The target is the lipid/polyisoprenoid-binding YceI-like domain-containing protein from Cytophagales.

Target sequence: MKIKWFILLLIAFNSSVVKGQTLYRTTEGHIVMVAEIYDEQVIAESHQLLIQLDYDTKEISGKLNLKSLDVGNGFLSEQISQLANDESIITFSGRIPVDDFISQPHSPISFNWPIKIITDERESQVVMNATLKHFNGGESIACLLSATGDLSTKEVGLASFIPGVSEVLKVQFTQVILRKNTL

Starting minibinder sequence: QELGDRYRIDDDIYDIAPPRGGMSQNDREYLKNVDYLIGDVLDPERLTPENIDEHIESVEDYIEYAESFRDTPARREAIRRLEEALEELRRRQ

Co-folded model of the target and the binder:
């Protein structure tokens, strides 16, 4: 009982920093994906990567609708458009494995980021390389999130749709701006 | 574990070379994000005599962060735009 009161007082004392659950998000994140199809490199991009960072739970989560992918290869673009419906969504989530300097402006933090990826049919787990920077300048400035890693084309559901696709899908987003969500 | 010091994101992690004399799509997105940040710190609806020092500190911090990346034409242009924003903030200080 008394320890709970002490913890509540500490939280209340710092409420000006964490008041209202500190969430940072974007719905317009840029993501680049690279694979090979019959040994030819194919690059896909989207500007509709959704990411949310919750500093209280240290959870990063997000969504990518496969319909939003734009591919330089016209054949593949048509196949992705034919796949795409409102339910062709890749979701992901993972906790930041570093506890220091998360709730306040900090120097860049780099980490191995274990994430769970969920598609229509399956759940898989991968480790990304990520960097998070939170700027000094109060609540009006953003967090920047970068990440890179290799996904399995089978585990994200691409292998069943695209004959000859490589087993590895390389993924990157760089300095995606996450704005503080005041809602 | 000592994850924060051992792993850094390199802006140029894919074999996607920019056009000769130009910038990659990733570079253009980076600069777009820089312009967005500049617009936020210079926003006349947010900038006041009372908070301008905080905005200056944010731009200085972003320049320092940009300087931690590999030297590329996009990085140099980002720093140039941020330094221009910093000069404007200092003139209004």
């Amino acid at each position: 009982m008394k320890i709970k009161w002490f913890i509540l007082l500490l939280i209340a004392f710092n409420s000006s920093v964490v008041k209202g659950q500190t969430l940072y998000r974007t719905t317009e994140g840029h993501i680049v994906m690279v694979a090979e199809i019959y040994d030819e490199q194919v690059i896909a991009e989207s500007h509709q990567l959704l990411i949310q960072l919750d500093y209280d739970t240290k959870e990063i989560s997000g969504k990518l609708n496969l319909k939003s992918l734009d591919v330089g290869n016209g054949f593949l673009s048509e196949q992705i458009s034919q796949l795409a419906n409102d339910e062709s969504i890749i979701t992901f989530s993972g906790r930041i494995p570093v506890d220091d300097f998360i709730s306040q402006p900090h120097s860049p933090i780099s980490f191995n980021w274990p994430i769970k990826i969920i598609t229509d049919e399956r759940e898989s787990q991968v480790v990304m390389n990520a960097t998070l920077k939170h700027f000094n300048g109060g609540e009006s400035i953003a967090c920047l999130l970068s990440a890179t890693g290799d996904l399995s084309t089978k585990e994200v559901g691409l292998a069943s749709f695209i004959p000859g696709v490589s087993e590895v899908l390389k993924v990157q987003f760089t300095q995606v701006i996450l704005r503080k969500n005041t809602l | 574990q000592e994850l924060g010091d051992r792993y850094r994101i390199d802006d140029d992690i894919y074999d996607i070379a920019p056009p000769r004399g130009g910038m990659s799509q990733n570079d253009r997105e980076y600069l777009k994000n820089v312009d967005y940040l500049i617009g936020d710190v210079l926003d006349p609806e947010r900038l006041t005599p009372e908070n301008i020092d905080e905005h200056i500190e944010s731009v200085e911090d972003y320049i320092e962060y940009a300087e931690s990346f590999r030297d590329t034409p996009a990085r140099r242009e980002a720093i140039r735009r941020l330094e221009e924003a910093l000069e404007e903030l200092r003139r209004r200080q």

All structures are modeled, and all effects on binding are estimates that no experiment has tested.

The first candidate applies p.Gln25Tyr/p.Tyr36Phe/p.Glu57Ile to the starting binder. In helix 1, Gln25 grazes target His30, Glu45 and His47, while Tyr36 lies against target Ile177 and hydrogen-bonds to Arg179; in helix 2, Glu57 hydrogen-bonds to target Asn136. Predicted affinity increases greatly, and this candidate becomes the incumbent. In a shifted pose, Tyr25 rests on target His30 and Val32, Phe36 on Arg179 and Ile57 on Asn136, and binder Asn26 and Arg28 gain polar contacts. The Tyr25 ring may cover surface that glutamine left open, although no mutation is isolated.

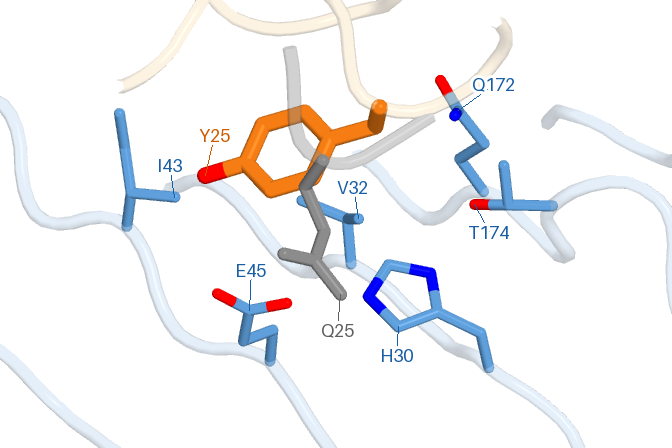
The p.Gln25Tyr site, with the old binder overlaid on the new pose, the old side chain gray, the new one orange and target residues, including His30 and Val32, blue. Each close-up shows one of several predicted models, with close polar atoms joined by dashes; the discussion ignores those that don't recur across predictions.

In p.Ile16Ser/p.Ala17Ile/p.Tyr62Trp, loop residue Ile16 starts among target Val34, Thr148 and Lys170 to Gln172, Ala17 against Ile43, and helix 2 residue Tyr62 against Phe135. The candidate is a far poorer predicted binder. Trp62 adds target Leu144, but Ser16 and Ile17 are nearly detached. Serine is probably too small and polar for the patch that isoleucine covered.

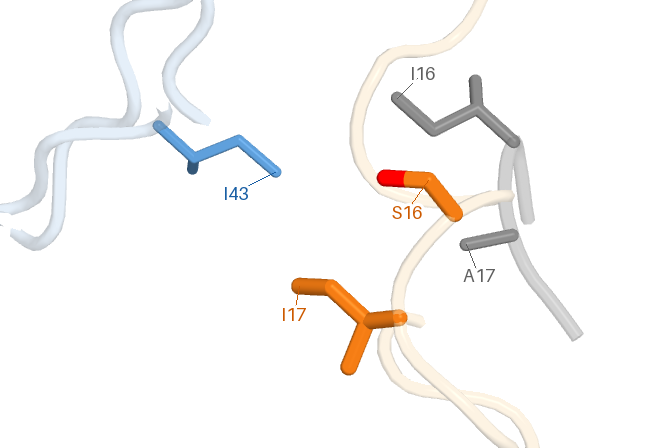
Overlay of p.Ile16Ser/p.Ala17Ile with target Ile43.

Candidate p.Ile16Trp/p.Ala17Val/p.Glu54Gln alters the same loop contacts, along with Glu54 of helix 2, which touches target Gly137. It comes out far behind in the prediction. Trp16 keeps target Val34 and Lys170, but its backbone hydrogen bond moves from Gln172 to Gln41, while Val17 and Gln54 retain the old partners. The bulky indole may push the loop out of register.

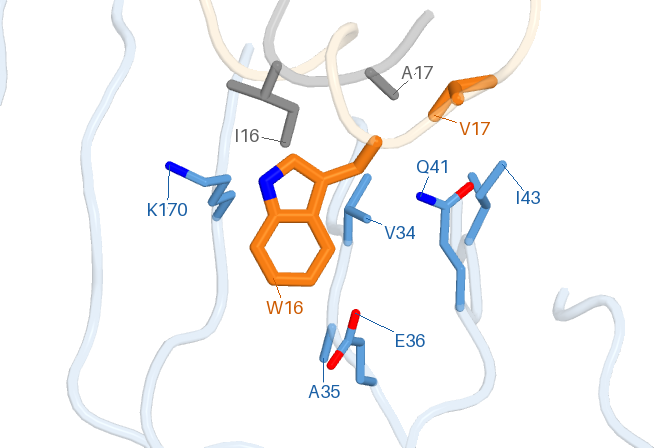
Overlay of p.Ile16Trp/p.Ala17Val near target Val34, Gln41, Ile43 and Lys170.

The mutations p.Tyr14Gln/p.Phe36Tyr replace a strand 2 tyrosine that brushes target Gln172 and the phenylalanine lying on target Arg179. A large predicted loss follows. Gln14 stays peripheral and Tyr36 recovers its original contacts, but binder Asn26, Arg28 and Glu29 lose hydrogen bonds. The contacts at the mutated sites do not explain the loss.

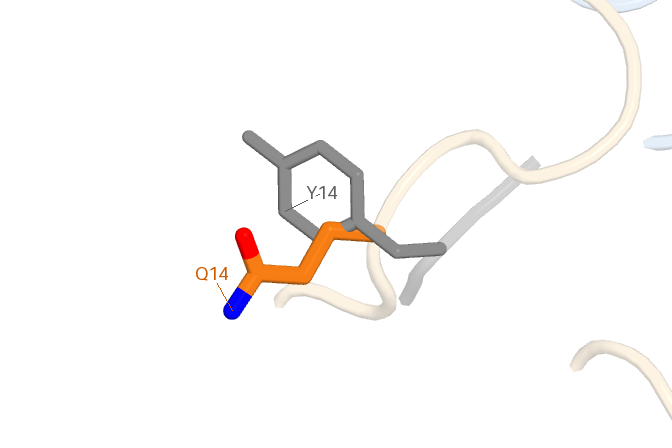
The p.Tyr14Gln site, with no target residue near enough to draw.

With p.Pro18Gly/p.Glu29Gln, the changes fall on a loop proline that skims target Gln41 and Ile43, and a helix 1 glutamate that meets target His30 and Thr174 and hydrogen-bonds to His47. Predicted affinity decreases sharply. The pose moves, Gly18 has no stable partner, and Gln29 keeps only His30. A floppier loop and the lost histidine bond could both contribute.

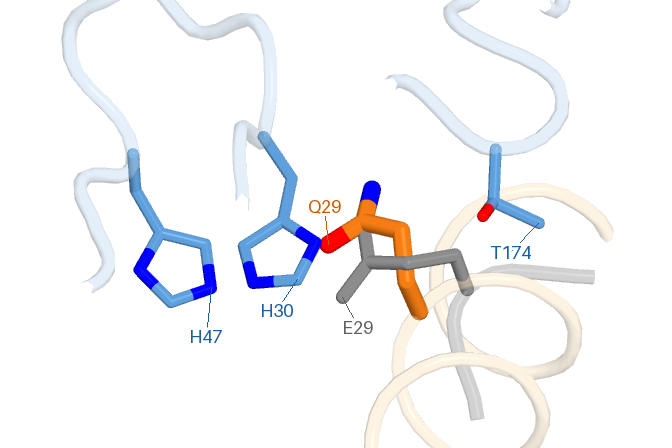
Mutation p.Glu29Gln beside target His30, His47 and Thr174.

Candidate p.Asp12Met/p.Glu54Ser/p.Tyr65Trp changes an unengaged loop aspartate, the glutamate on target Gly137, and a helix 2 tyrosine seated on target Pro108, Lys133 and Phe135. It is inferior by the score. Met12 reaches target Asn129 and Thr148, and Trp65 adds Leu144, but Ser54 loosens and binder Asp61 leaves target Phe135. The added contacts apparently fail to repay those disturbed.

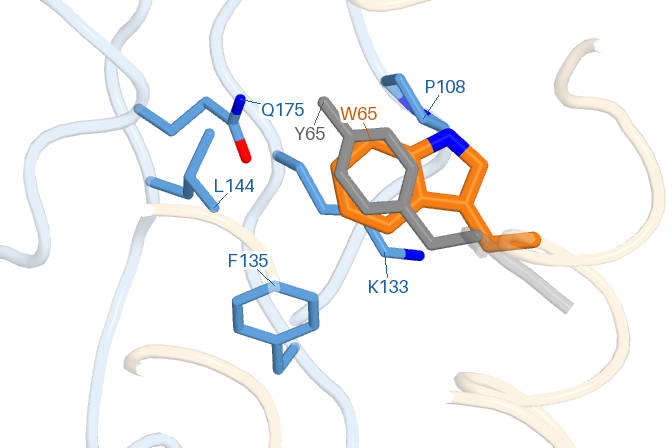
Mutation p.Tyr65Trp among target Pro108, Lys133, Phe135 and Leu144.

The pair p.Ala17Val/p.Asn26Phe replaces the loop alanine on target Ile43 and a helix 1 asparagine hydrogen-bonded to target Gln175. This candidate is a better predicted binder, and both mutations are carried forward. Val17 spans target Val34 and Ile43, while Phe26 lies against Gln175. Greater nonpolar burial plausibly outweighs the lost hydrogen bond, though the share of each mutation is unknown.

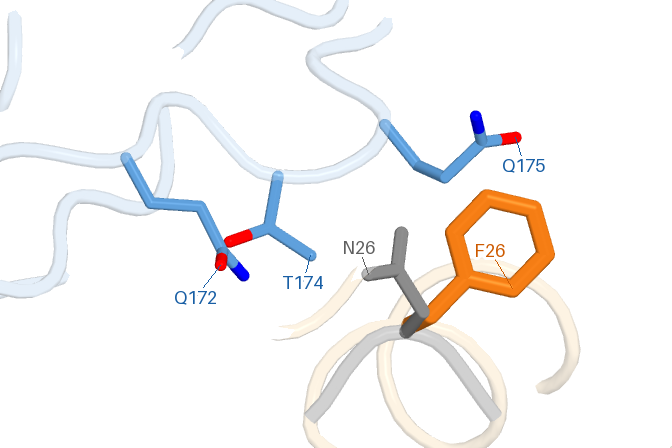
Mutation p.Asn26Phe beside target Gln172, Thr174 and Gln175.

The single mutation p.Val17Arg exchanges the valine now touching target Val34 and Ile43. Predicted affinity decreases. Arg17 only grazes Ile43, the pose shifts, and binder Ile16 parts from target Lys170 and Val171. A long, charged side chain seems ill suited to this hydrophobic patch.

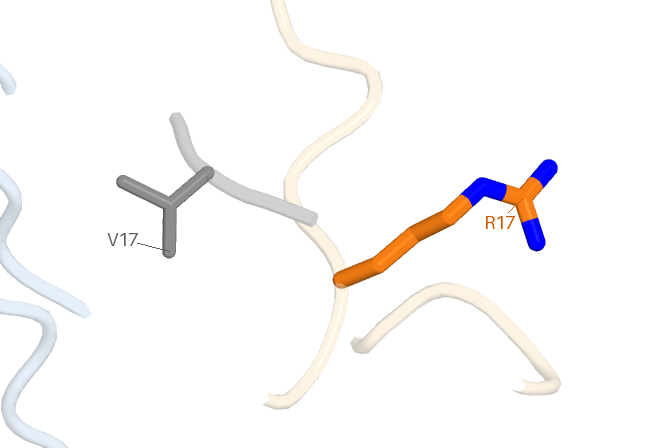
Overlay of p.Val17Arg, with no target residue near enough to draw.

Candidate p.Asn33Asp/p.Asp61Val involves helices 1 and 2. Asn33 hydrogen-bonds to the backbone of target Gln175 and touches Ile177; Asp61 forms a salt bridge with target Lys133, touches Phe135 and hydrogen-bonds to Asn136. The predicted loss is large, and the complex cannot be modeled reliably. Valine cannot make those polar bonds and aspartate lacks asparagine's amide donor, so either mutation may remove an anchor.

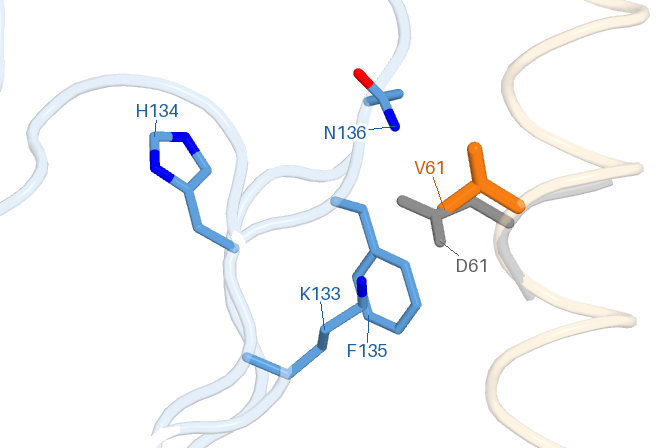
Mutation p.Asp61Val laid onto the earlier pose, with target Lys133 to Asn136.

In p.Gly4Ala/p.Tyr25Phe/p.Phe69Gln, Tyr25 begins on target His30 and Val32; of the two loop residues, Gly4 is unengaged and Phe69 brushes target Gln175. The candidate is far inferior by the score. Phe25 moves to target Glu45, and binder Asp15 and Ile16 lose hydrogen bonds to target Gln172. Ala4 and Gln69 remain marginal, suggesting that the tyrosine hydroxyl helps set the pose, although altered loop geometry is also possible.

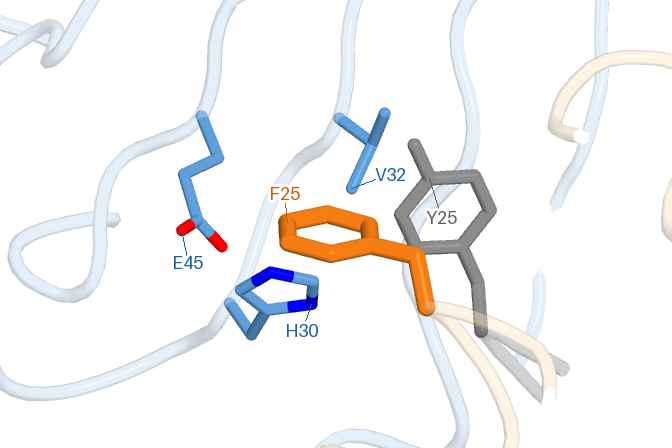
Overlay of p.Tyr25Phe with target His30, Val32 and Glu45.

The mutations p.Tyr14Phe/p.Phe36Leu affect Tyr14, which in this incumbent lies on target Ser146 and Thr148 and hydrogen-bonds to the Ala147 backbone, and Phe36, which now skims target Ile141. Predicted affinity decreases greatly. After a shift in pose, Phe14 bonds through its backbone to target Gln172, and Leu36 scarcely reaches Ile177. The missing hydroxyl or the smaller side chain at position 36 could be responsible.

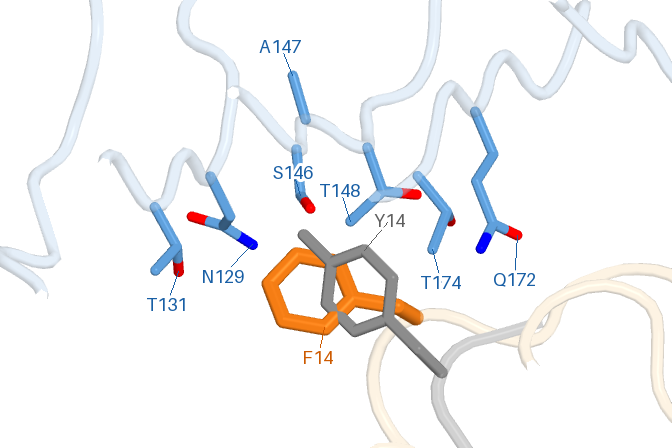
Mutation p.Tyr14Phe near target Ser146, Ala147, Thr148 and Gln172.

Candidate p.Glu54Leu/p.Ile57Thr changes two helix 2 residues, the first resting on target Gly137 and Gly138 and the second on Asn136. It comes out about level in the prediction, and the incumbent stays. The pose shifts and Leu54 touches the glycines only lightly, while Thr57 keeps Asn136. These positions appear tolerant of changes in polarity.

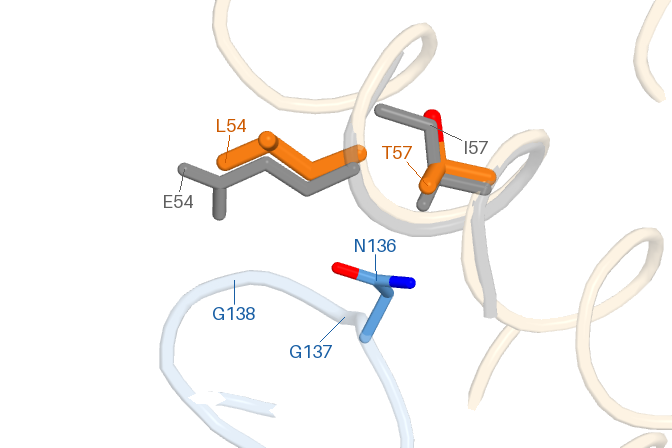
Mutations p.Glu54Leu/p.Ile57Thr beside target Asn136, Gly137 and Gly138.

On its own, p.Tyr30Leu replaces a helix 1 ring that lies against target Leu144. The result is a predicted gain and a new incumbent. Leu30 merely brushes target Gln175, but binder Leu3, Tyr25 and Phe36 gain contacts with target Lys170, His30 and Ser140, respectively, while others lapse. The benefit is probably indirect, with the smaller side chain letting the interface settle differently.

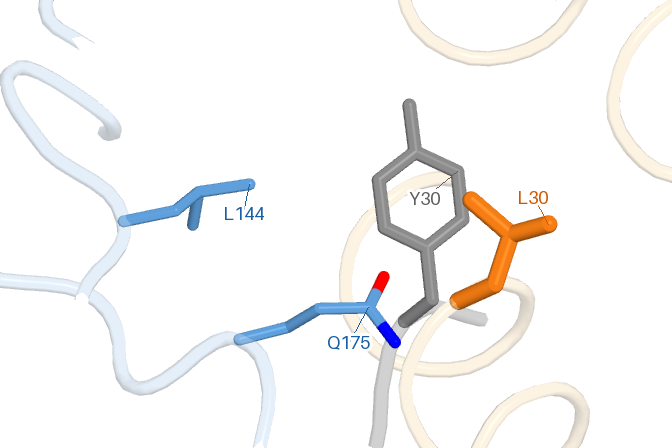
Mutation p.Tyr30Leu with target Leu144 and Gln175.

In p.Arg6Glu/p.Lys32Gln/p.Tyr65Arg, loop residue Arg6 starts in a salt bridge with target Asp150, Lys32 of helix 1 grazes target His30, and Tyr65 covers target Pro108, Lys133, Phe135 and Leu144. The candidate comes out behind in the prediction. Glu6 loses the bridge, Gln32 is unengaged, and Arg65 gives up Leu144 as the pose shifts. Charge reversal and reduced aromatic packing are both plausible causes.

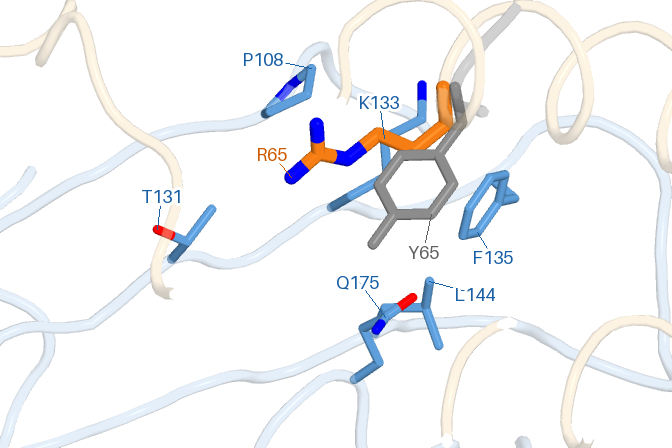
Mutation p.Tyr65Arg among target Pro108, Lys133, Phe135 and Leu144.

Candidate p.Phe36Glu/p.Tyr65Glu replaces that same tyrosine and the ring now set against target Ser140, Ile141, Ile177 and Arg179. It is a much poorer predicted binder. In a different pose, Glu36 forms a salt bridge with target Arg179, while Glu65 touches target Lys133 and Leu144 and hydrogen-bonds to Gln175. These polar bonds seemingly cannot replace aromatic coverage of two partly hydrophobic patches.

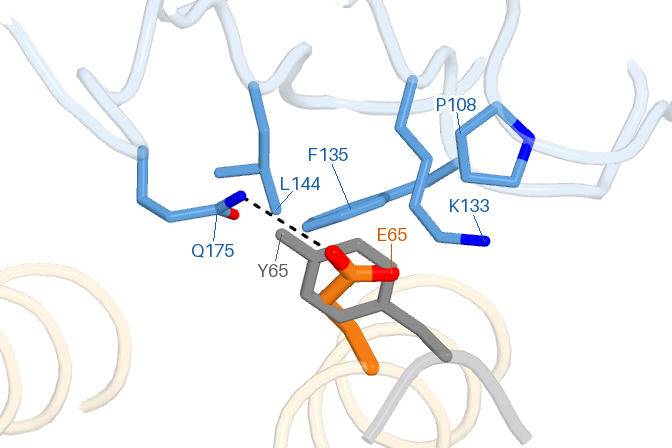
Mutation p.Tyr65Glu near target Lys133, Phe135, Leu144 and Gln175.

For p.Tyr25Ser/p.Asn33Gln/p.Glu54Gln, Tyr25 initially hydrogen-bonds to target His30 and covers Val32, Gln172 and Thr174; Asn33 holds the target Gln175 backbone, and Glu54 skims target Gly137. The outcome is a large predicted loss. Gln33 preserves its hydrogen bond and Gln54 meets Gly137, but Ser25 hardly reaches the target and the pose moves. Removal of the ring is the likeliest cause, though it is not tested alone.

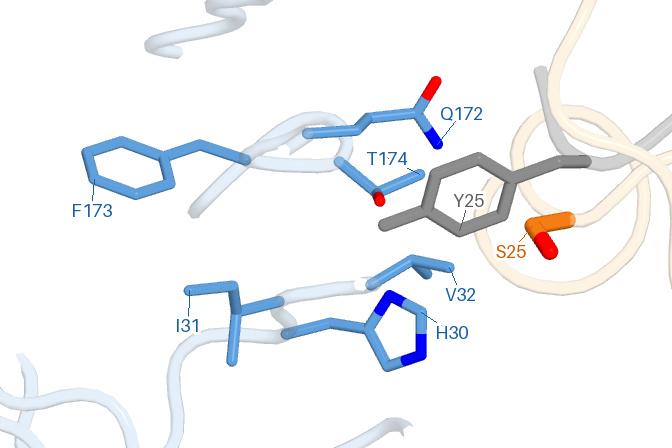
Mutation p.Tyr25Ser near target His30, Val32, Gln172 and Thr174.

The pair p.Leu30Lys/p.Glu54Asp changes residues in light contact with target Gln175 and Gly137, respectively. This candidate falls far behind in the prediction. The binder docks differently, with Lys30 hydrogen-bonded to target His47 and Asp54 to target Ser107, beside Pro108. Because position 54 tolerates leucine in an earlier candidate, the new charge at position 30 is the more likely cause.

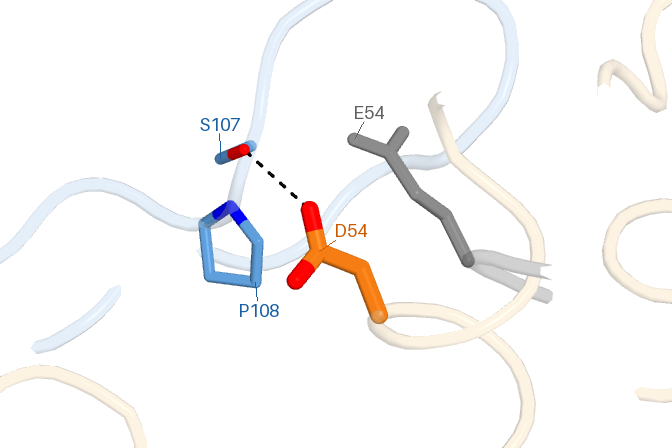
Overlay of p.Glu54Asp with target Ser107 and Pro108.

The best design overall carries p.Ala17Val/p.Gln25Tyr/p.Asn26Phe/p.Tyr30Leu/p.Tyr36Phe/p.Glu57Ile. It is a far better predicted binder than the starting design, and its interface is modeled with confidence.

Final sequence: QELGDRYRIDDDIYDIVPPRGGMSYFDRELLKNVDFLIGDVLDPERLTPENIDEHIISVEDYIEYAESFRDTPARREAIRRLEEALEELRRRQ

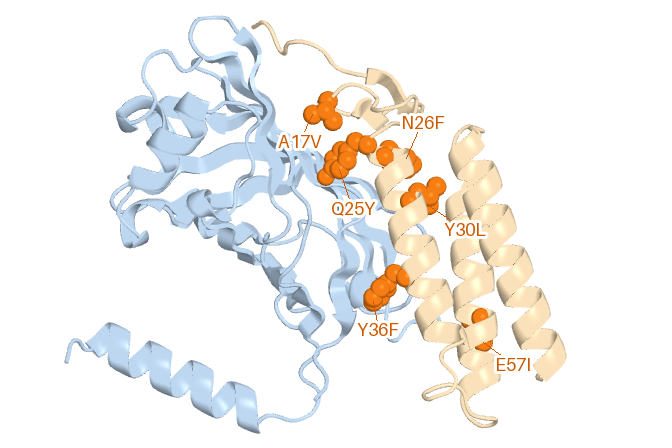
The final complex, with the target pale blue, the binder pale orange and side chains that differ from the start as orange spheres.

The predictions favor a binder with branched aliphatic residues at positions 16 and 17, covering target Val32, Val34 and Ile43, while binder residues 14 to 16 hydrogen-bond to target Gln172. In helix 1 they favor tyrosine at 25 against target His30 and Val32, phenylalanine at 26 against Gln175, leucine at 30, and phenylalanine at 36 against Ile141, Ile177 and Arg179. Binder Asn33 and Asp61 appear to be polar anchors, the former for the target Gln175 backbone and the latter for Lys133 and Asn136, while binder Tyr65 covers the patch around target Phe135. Positions 54 and 57 seem more permissive.

Predicted losses accompany serine or tryptophan at binder position 16, arginine at 17, removal of the hydroxyl or ring at 14 or 25, charge at 30, 36 or 65, and joint replacement of the two anchors. Only p.Val17Arg and p.Tyr30Leu are tested singly, so the other preferences are inferred from combined mutations.